The target is a DUF6993 domain-containing protein: MAFVPGGTAQQNLPIFAQTVASVWSGPDQVHGRAYIDALVADGFSKADMQVTNDETTIGRAVESLQFSVRLGDECLIGQVGPTIASPVTEVAPGLVSGGCLIGQTRPINW

The starting design is a 78-residue minibinder: DIHTSKKITRLLARLEKNIYIAQDKIGKGEKADPIDLLALQKAYANLDYILPNPKTVSAKKTQKAIAVAEKLLAKVEQ

Computed backbone of the complex, before any changes:
């Protein structure tokens, strides 16, 4: 599968899901940066992404993390975690406020 | 209509509250159902889209989005 430049969230869902599954199968299952970097390598824009924290307040891996890419007025959203049998990837509408996810997200400053 | 818009506004507030509750649990290392958090985010996005665009979404689709949100909230607010 390949990134579809100018494509919809639905058109890009296959490559998004493939990339998420690939990172999930490796050593960085609950490392949000790995998902962001892999999606950037596909051609998705980092500026349109969100990701949640990797670790709890005491430095342990979180039970789950979410990440997203906004494509126009639509979003690709992923969720992974150490107790989740397989990654979840979905299409959703973009938020009126911008982005894809409400609540606490982590700065993408790398 | 105005009654539907008010219901959606209240549901958005409840959905937002429960998203923050789930995120707080995850940040503290407490058990939270990760499937519920993703479902909450998606339910929020669907209703958030409908509220300013009432003419672009059919009444049937609007009522479905409301029903999904209500079922999810009933589960997570137990």
């Amino acid at each position: 599968m390949a990134f579809v430049p100018g494509g919809t969230a639905q058109q890009n869902l296959p490559i998004f899901a493939q990339t998420v599954a690939s990172v999930w199968s490796g050593p960085d299952q609950v490392h949000g940066r790995a998902y962001i970097d892999a999606l950037v390598a596909d051609g998705f824009s980092k500026a349109d992404m969100q990701v949640t924290n990797d670790e709890t307040t005491i430095g342990r891996a979180v039970e789950s993390l979410q990440f997203s890419v906004r494509l126009g007025d639509e979003c690709l959203i992923g969720q992974v975690g150490p107790t989740i049998a397989s990654p979840v990837t979905e299409v959703a509408p973009g938020l009126v406020s911008g982005g894809c996810l409400i609540g606490q997200t982590r700065p993408i400053n790398w | 209509d105005i009654h539907t818009s008010k219901k959606i506004t209240r549901l958005l507030a409840r959905l937002e509250k429960n998203i923050y509750i789930a995120q707080d649990k995850i940040g503290k290392g407490e058990k939270a159902d990760p499937i519920d958090l993703l479902a909450l985010q998606k339910a929020y996005a669907n209703l958030d889209y409908i509220l300013p665009n009432p003419k672009t979404v059919s009444a049937k689709k609007t009522q479905k989005a409301i029903a999904v949100a209500e079922k999810l909230l009933a589960k997570v607010e137990q």

The site spans target strands and loops. Binder helix 1 lies along the target loop I102 to Q104 and reaches target T57 and V62. Helix 2 crosses the strands at target Q79, V88, E90 and P93 and extends to target V96.

All structures here are modelled, and every gain, loss or tie is computed rather than measured. Residues belong to the binder unless assigned to the target.

## Round 1

Q: Would the P52A variant be expected to lose grip on the target?

A: No, its predicted grip tightens, making it the running best. P52 in helix 2 rests against target V96, which alanine only grazes. Less contact does not explain a gain, but alanine may suit the helix better.

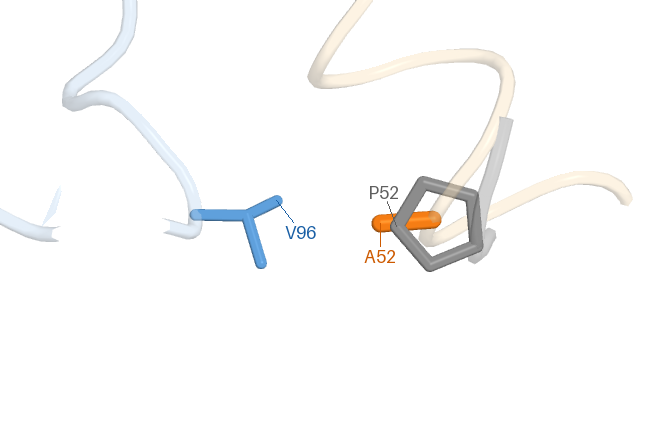
P52A beside target V96, with the old side chain gray, the new one orange and target residues blue. Only one of the repeated predictions is pictured each time, with dashes for its possible hydrogen bonds; the description keeps to bonds found in a majority of the models.

## Round 2

Q: Can I order I19P without expecting to lose binding?

A: No, predicted binding drops sharply, and the swap is discarded. Proline still meets target I102, but Q23 loses its hydrogen bonds to the backbone of target I102 and Q104. Proline lacks a backbone NH and probably distorts helix 1.

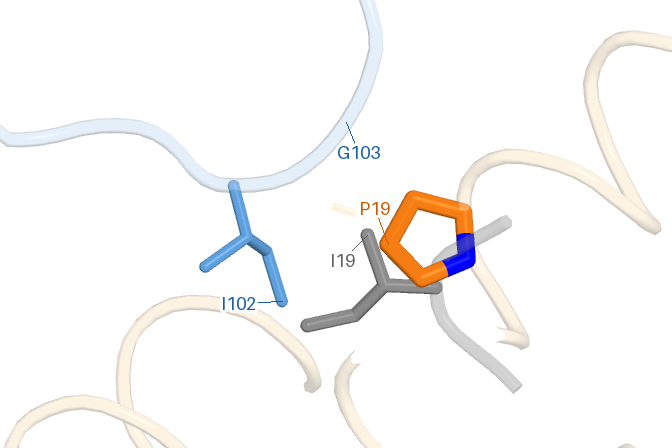
I19P beside target I102 and G103.

## Round 3

Q: Does E16Y/A45M/Y49L give better predicted affinity than the running best?

A: No, computed affinity is poorer, so none is kept. Y16 in helix 1 gains packing against target I102. In helix 2, L49 keeps target P93 and M45 reaches target I77, A92 and C100. However, L37 leaves target Q66, and Q41 trades target L101 and I102 for Q66. Added bulk may displace helix 2, though no swap is tested alone.

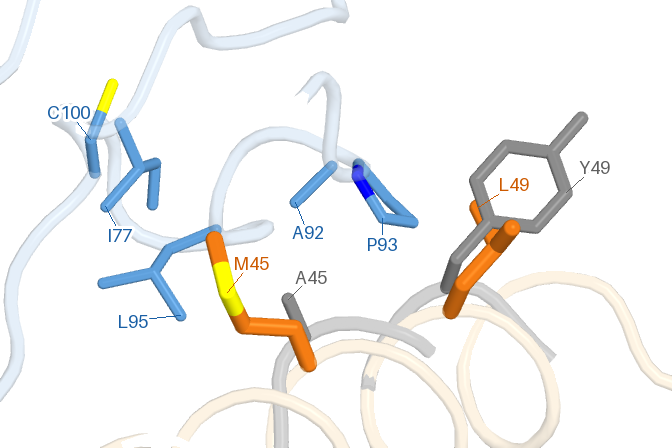
A45M and Y49L among target I77, A92, P93, L95 and C100.

## Round 4

Q: If E16I/L38S were made, would its modelled grip weaken?

A: Yes, it is predicted to loosen, and the running best stands. I16 gains contact with target I102, but L38 in helix 2 gives up packing against target I77, Q79 and V88. Serine's hydrogen bond to target E90 may be poor compensation for uncovering that largely nonpolar patch.

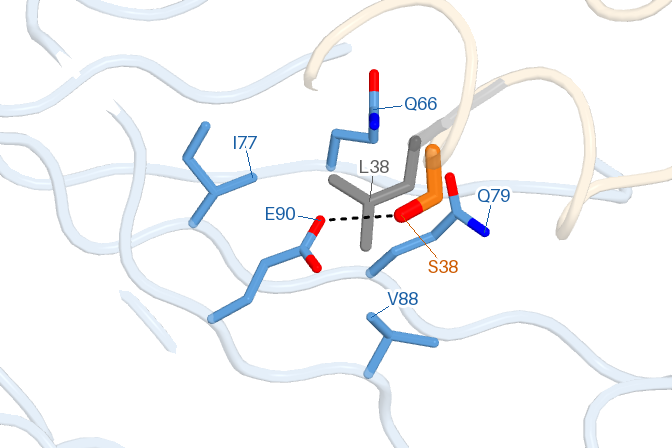
L38S facing target I77, Q79, V88 and E90.

## Round 5

Q: Can I order E16K/K75R and expect to keep binding?

A: Yes, binding is predicted to improve, and both swaps carry forward. E16 only brushes target I102, whereas lysine lies against it, plausibly using its longer hydrocarbon stem. Position 75 in helix 3 has no lasting target contact either way, but a contribution cannot be excluded.

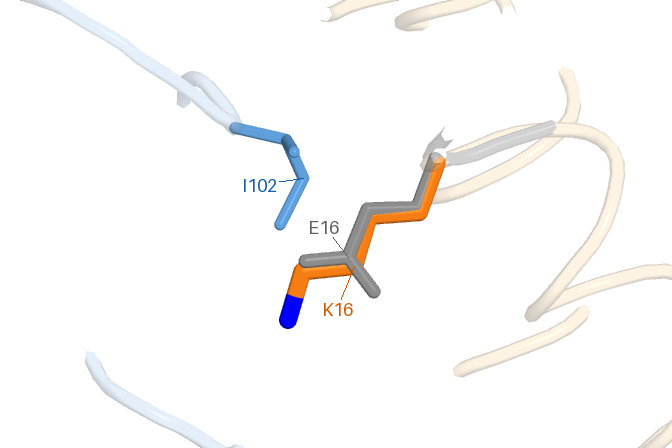
E16K beside target I102.

## Round 6

Q: Does A45V improve on the running best's computed affinity?

A: No, predicted affinity is far poorer, so alanine stays. This helix 2 position shifts its contact from target P93 to L95, and N46 also loses target P93. Valine's branched side chain may be too bulky where the helix approaches the target.

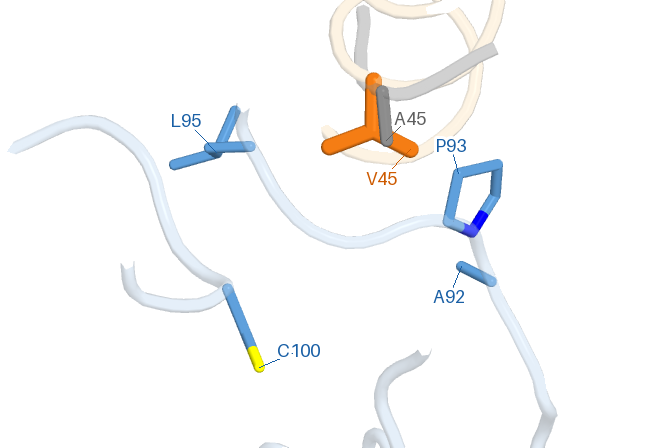
A45V among target A92, P93, L95 and C100.

## Round 7

Q: Would Y20E/I26F/P54R be expected to lose grip?

A: Yes, its modelled grip loosens, and the swaps are dropped. In helix 1, E20 loses tyrosine's contact with target G103, while F26 moves from target V62 to E63 and S64. The A32 backbone loses its hydrogen bond to target E63, perhaps disturbed by the ring. Loop position 54 remains off the interface.

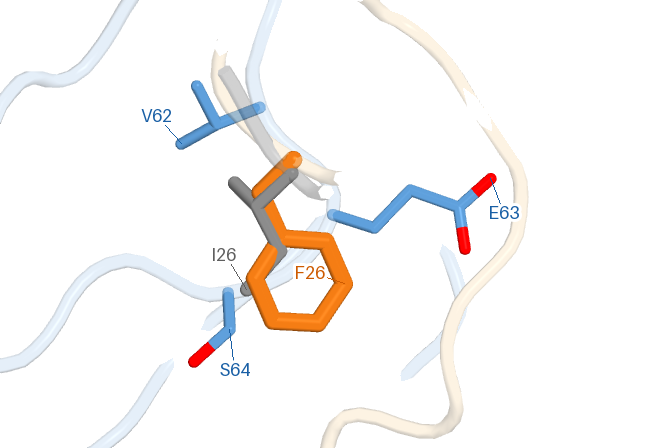
I26F beside target V62, E63 and S64.

## Round 8

Q: Can I order I26F/K42R/N46D without a predicted loss of binding?

A: No, computed binding falls steeply, so none is retained. F26 again leaves target V62, and Q23 loses its bond to target I102. In helix 2, R42 preserves the salt bridge to target E90, but D46 nearly loses target P93. Phenylalanine at 26 is a recurring suspect, though never isolated.

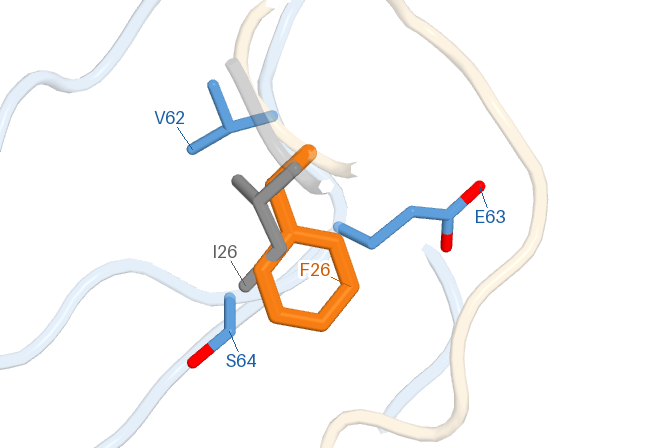
I26F near target V62, E63 and S64.

## Round 9

Q: Does Q23F/D33G/A45I beat the running best in predicted affinity?

A: No, computed affinity is much poorer, and all are discarded. F23 in helix 1 touches target I102 and G103 but cannot reproduce glutamine's hydrogen bonds to that loop. K16, I19 and I26 lose their packing too. Loop residue G33 gives up a faint contact with target E63, while I45 still meets target P93. Lost bonds and bulk at 45 could both matter.

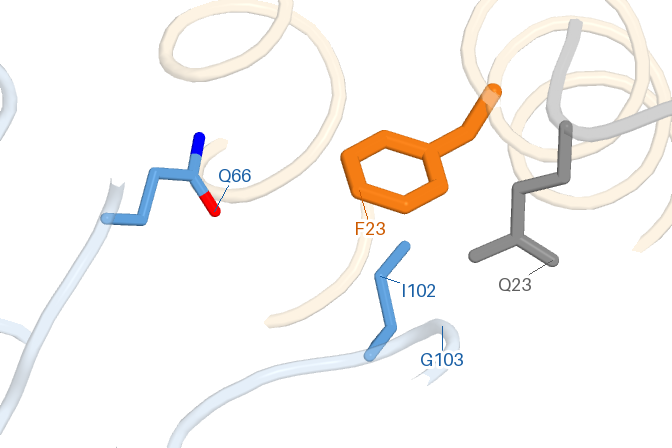
Q23F near target Q66, I102 and G103, with the old binder laid onto the new pose.

## Round 10

Q: If Y20L/G27F/N46V were made, would its predicted grip loosen?

A: No, its modelled grip stays about the same, and the running best is unchanged. F27 in helix 1 keeps glycine's backbone hydrogen bond to target T57 and adds packing on target T56 and T57. L20 only skims target G103, and V46 keeps target P93. These changes may cancel or each matter little.

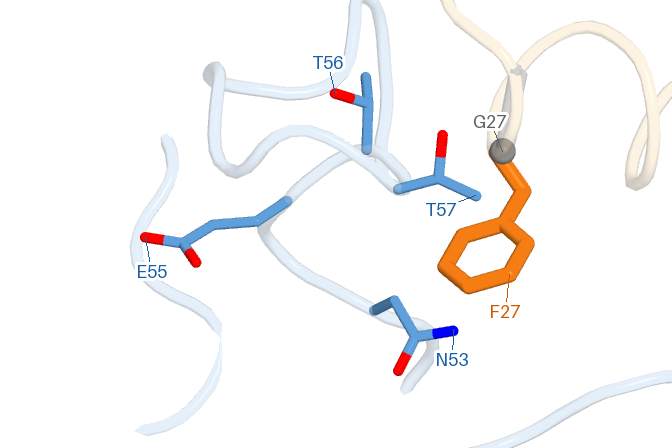
G27F beside target N53, E55, T56 and T57.

## Round 11

Q: Can I order I19E/A52S and expect binding to hold?

A: No, predicted binding drops heavily, so neither is kept. Serine, like alanine, hardly reaches target V96. E19 still meets target I102, but K16 loses that contact and Q23 loses its hydrogen bonds to the loop. A charge against this hydrophobic target residue seems the likelier cause.

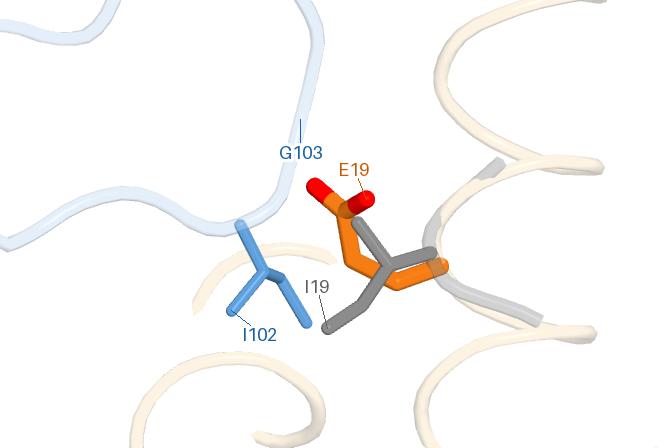
I19E beside target I102 and G103.

## Round 12

Q: Does Y20K/Q23A offer better computed affinity than the running best?

A: No, predicted affinity is poorer, and the pair is dropped. Both helix 1 positions let go of the target loop, and K16 leaves target I102. Alanine has no amide to bond with the loop's backbone, which plausibly explains the loss.

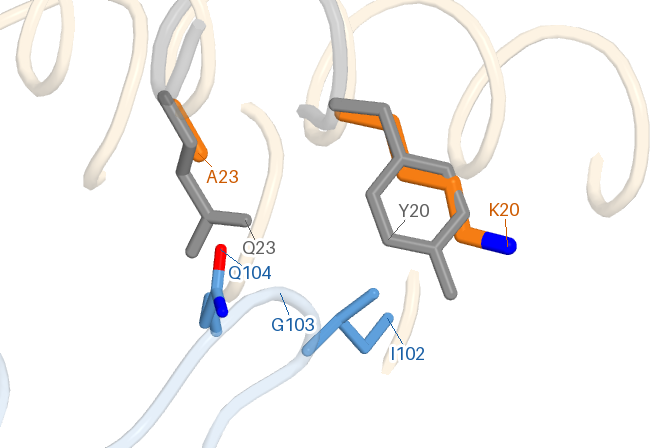
Q23A and Y20K along target I102, G103 and Q104.

## Round 13

Q: Would A22L/K42R/Y49F be expected to lose grip?

A: No, its predicted grip tightens, and it becomes the running best. R42 keeps the salt bridge to target E90, F49 keeps a ring against target P93, and position 22 in helix 1 stays off the interface. P34 gains target S64 and L38 gains target E90, while A32 and N46 lose contacts. Nothing here singles out the responsible swap.

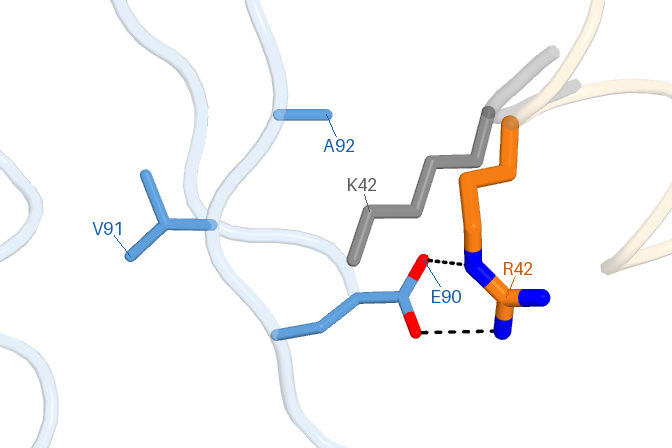
K42R beside target E90, V91 and A92.

## Round 14

Q: Can I order I19F without expecting weaker binding?

A: Yes, predicted binding holds roughly steady, though the swap is not adopted. The ring keeps target I102 and adds G103. This may offset losses that include K16's packing and Q23's hydrogen bond to target I102; the bond to target Q104 survives.

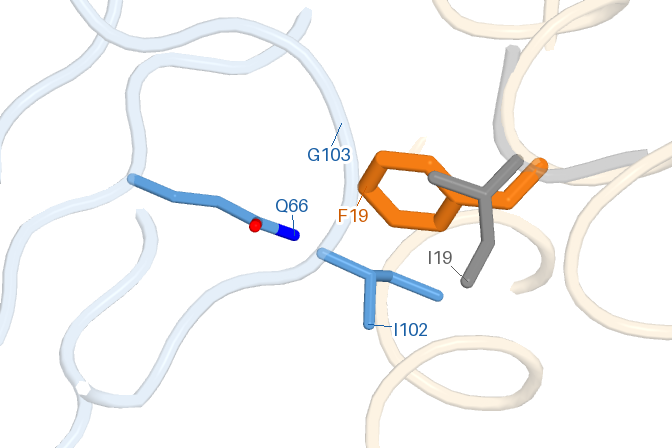
I19F near target Q66, I102 and G103.

## Round 15

Q: Does A32L/F49L raise predicted affinity above the running best's?

A: No, computed affinity is far poorer, so neither stays. Loop residue L32 loses alanine's slight touch on target E63, and P34 leaves target S64. L49 still meets target P93, so the contacts hardly explain so large a drop. Leucine at 49 also appears in round 3, suggesting that this proline prefers an aromatic partner.

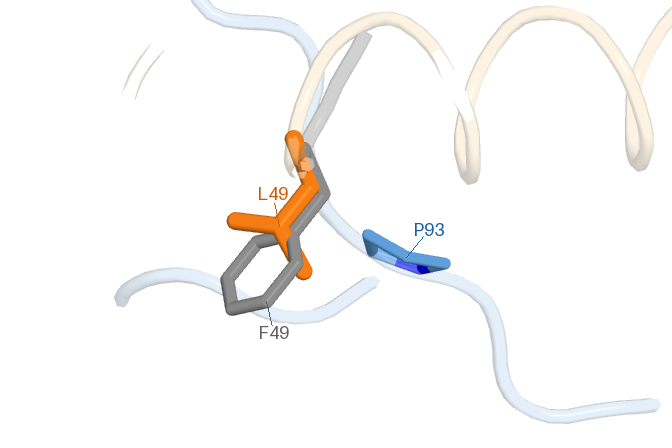
F49L beside target P93.

## Round 16

Q: If Y20A were made, would its modelled grip slip?

A: No, its predicted grip is about the same, and the running best stands. Alanine gives up tyrosine's packing on target G103 at little apparent cost, which points to Q23A as the likelier problem in round 12.

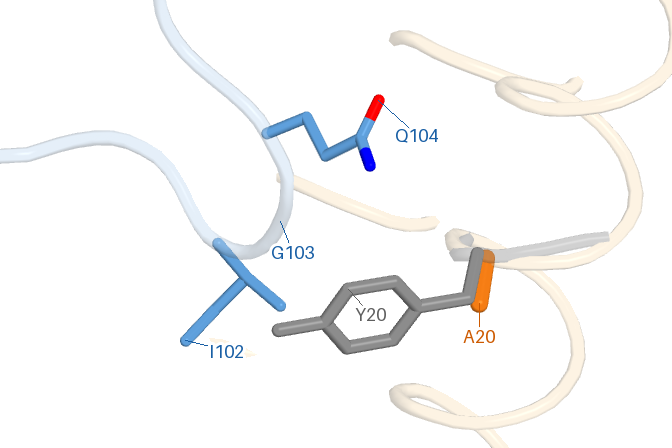
Y20A beside target I102, G103 and Q104.

## The resulting design

The overall best carries E16K/A22L/K42R/Y49F/P52A/K75R. It is predicted to bind far better than the start, with a confidently modelled interface.

Its sequence is: DIHTSKKITRLLARLKKNIYILQDKIGKGEKADPIDLLALQRAYANLDFILANPKTVSAKKTQKAIAVAEKLLARVEQ

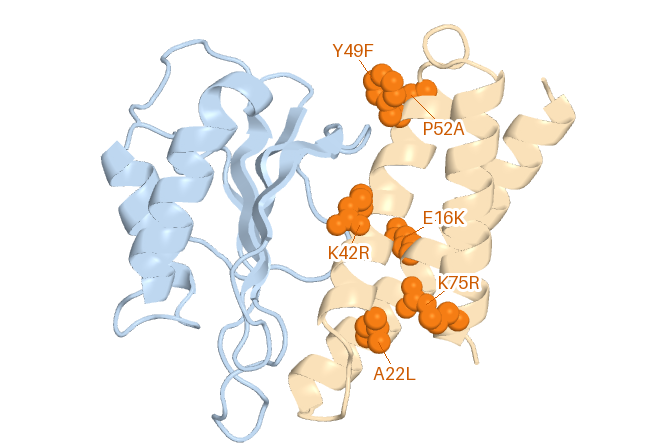
The final complex, with the target pale blue, the binder pale orange and side chains that differ from the start as orange spheres.

## What this target wants

On helix 1, the predictions favor glutamine at 23 to hydrogen-bond with the backbone of target I102 and Q104, a hydrophobic residue at 19 against target I102, and probably isoleucine at 26 against target V62. Lysine at 16 may help, while position 20 can do without its ring.

On helix 2, they favor alanine at 45 and 52. Combined swaps also suggest leucine at 38 over the strands, a positive charge at 42 for target E90, and an aromatic ring at 49 for target P93. P34, L37, Q41, Y44 and D48 contact the target but are never varied.

The predictions argue against proline at 19 and valine at 45. Less conclusively, they disfavor other bulky residues at 45, glutamate at 19, replacing Q23, phenylalanine at 26, serine at 38 and leucine at 49.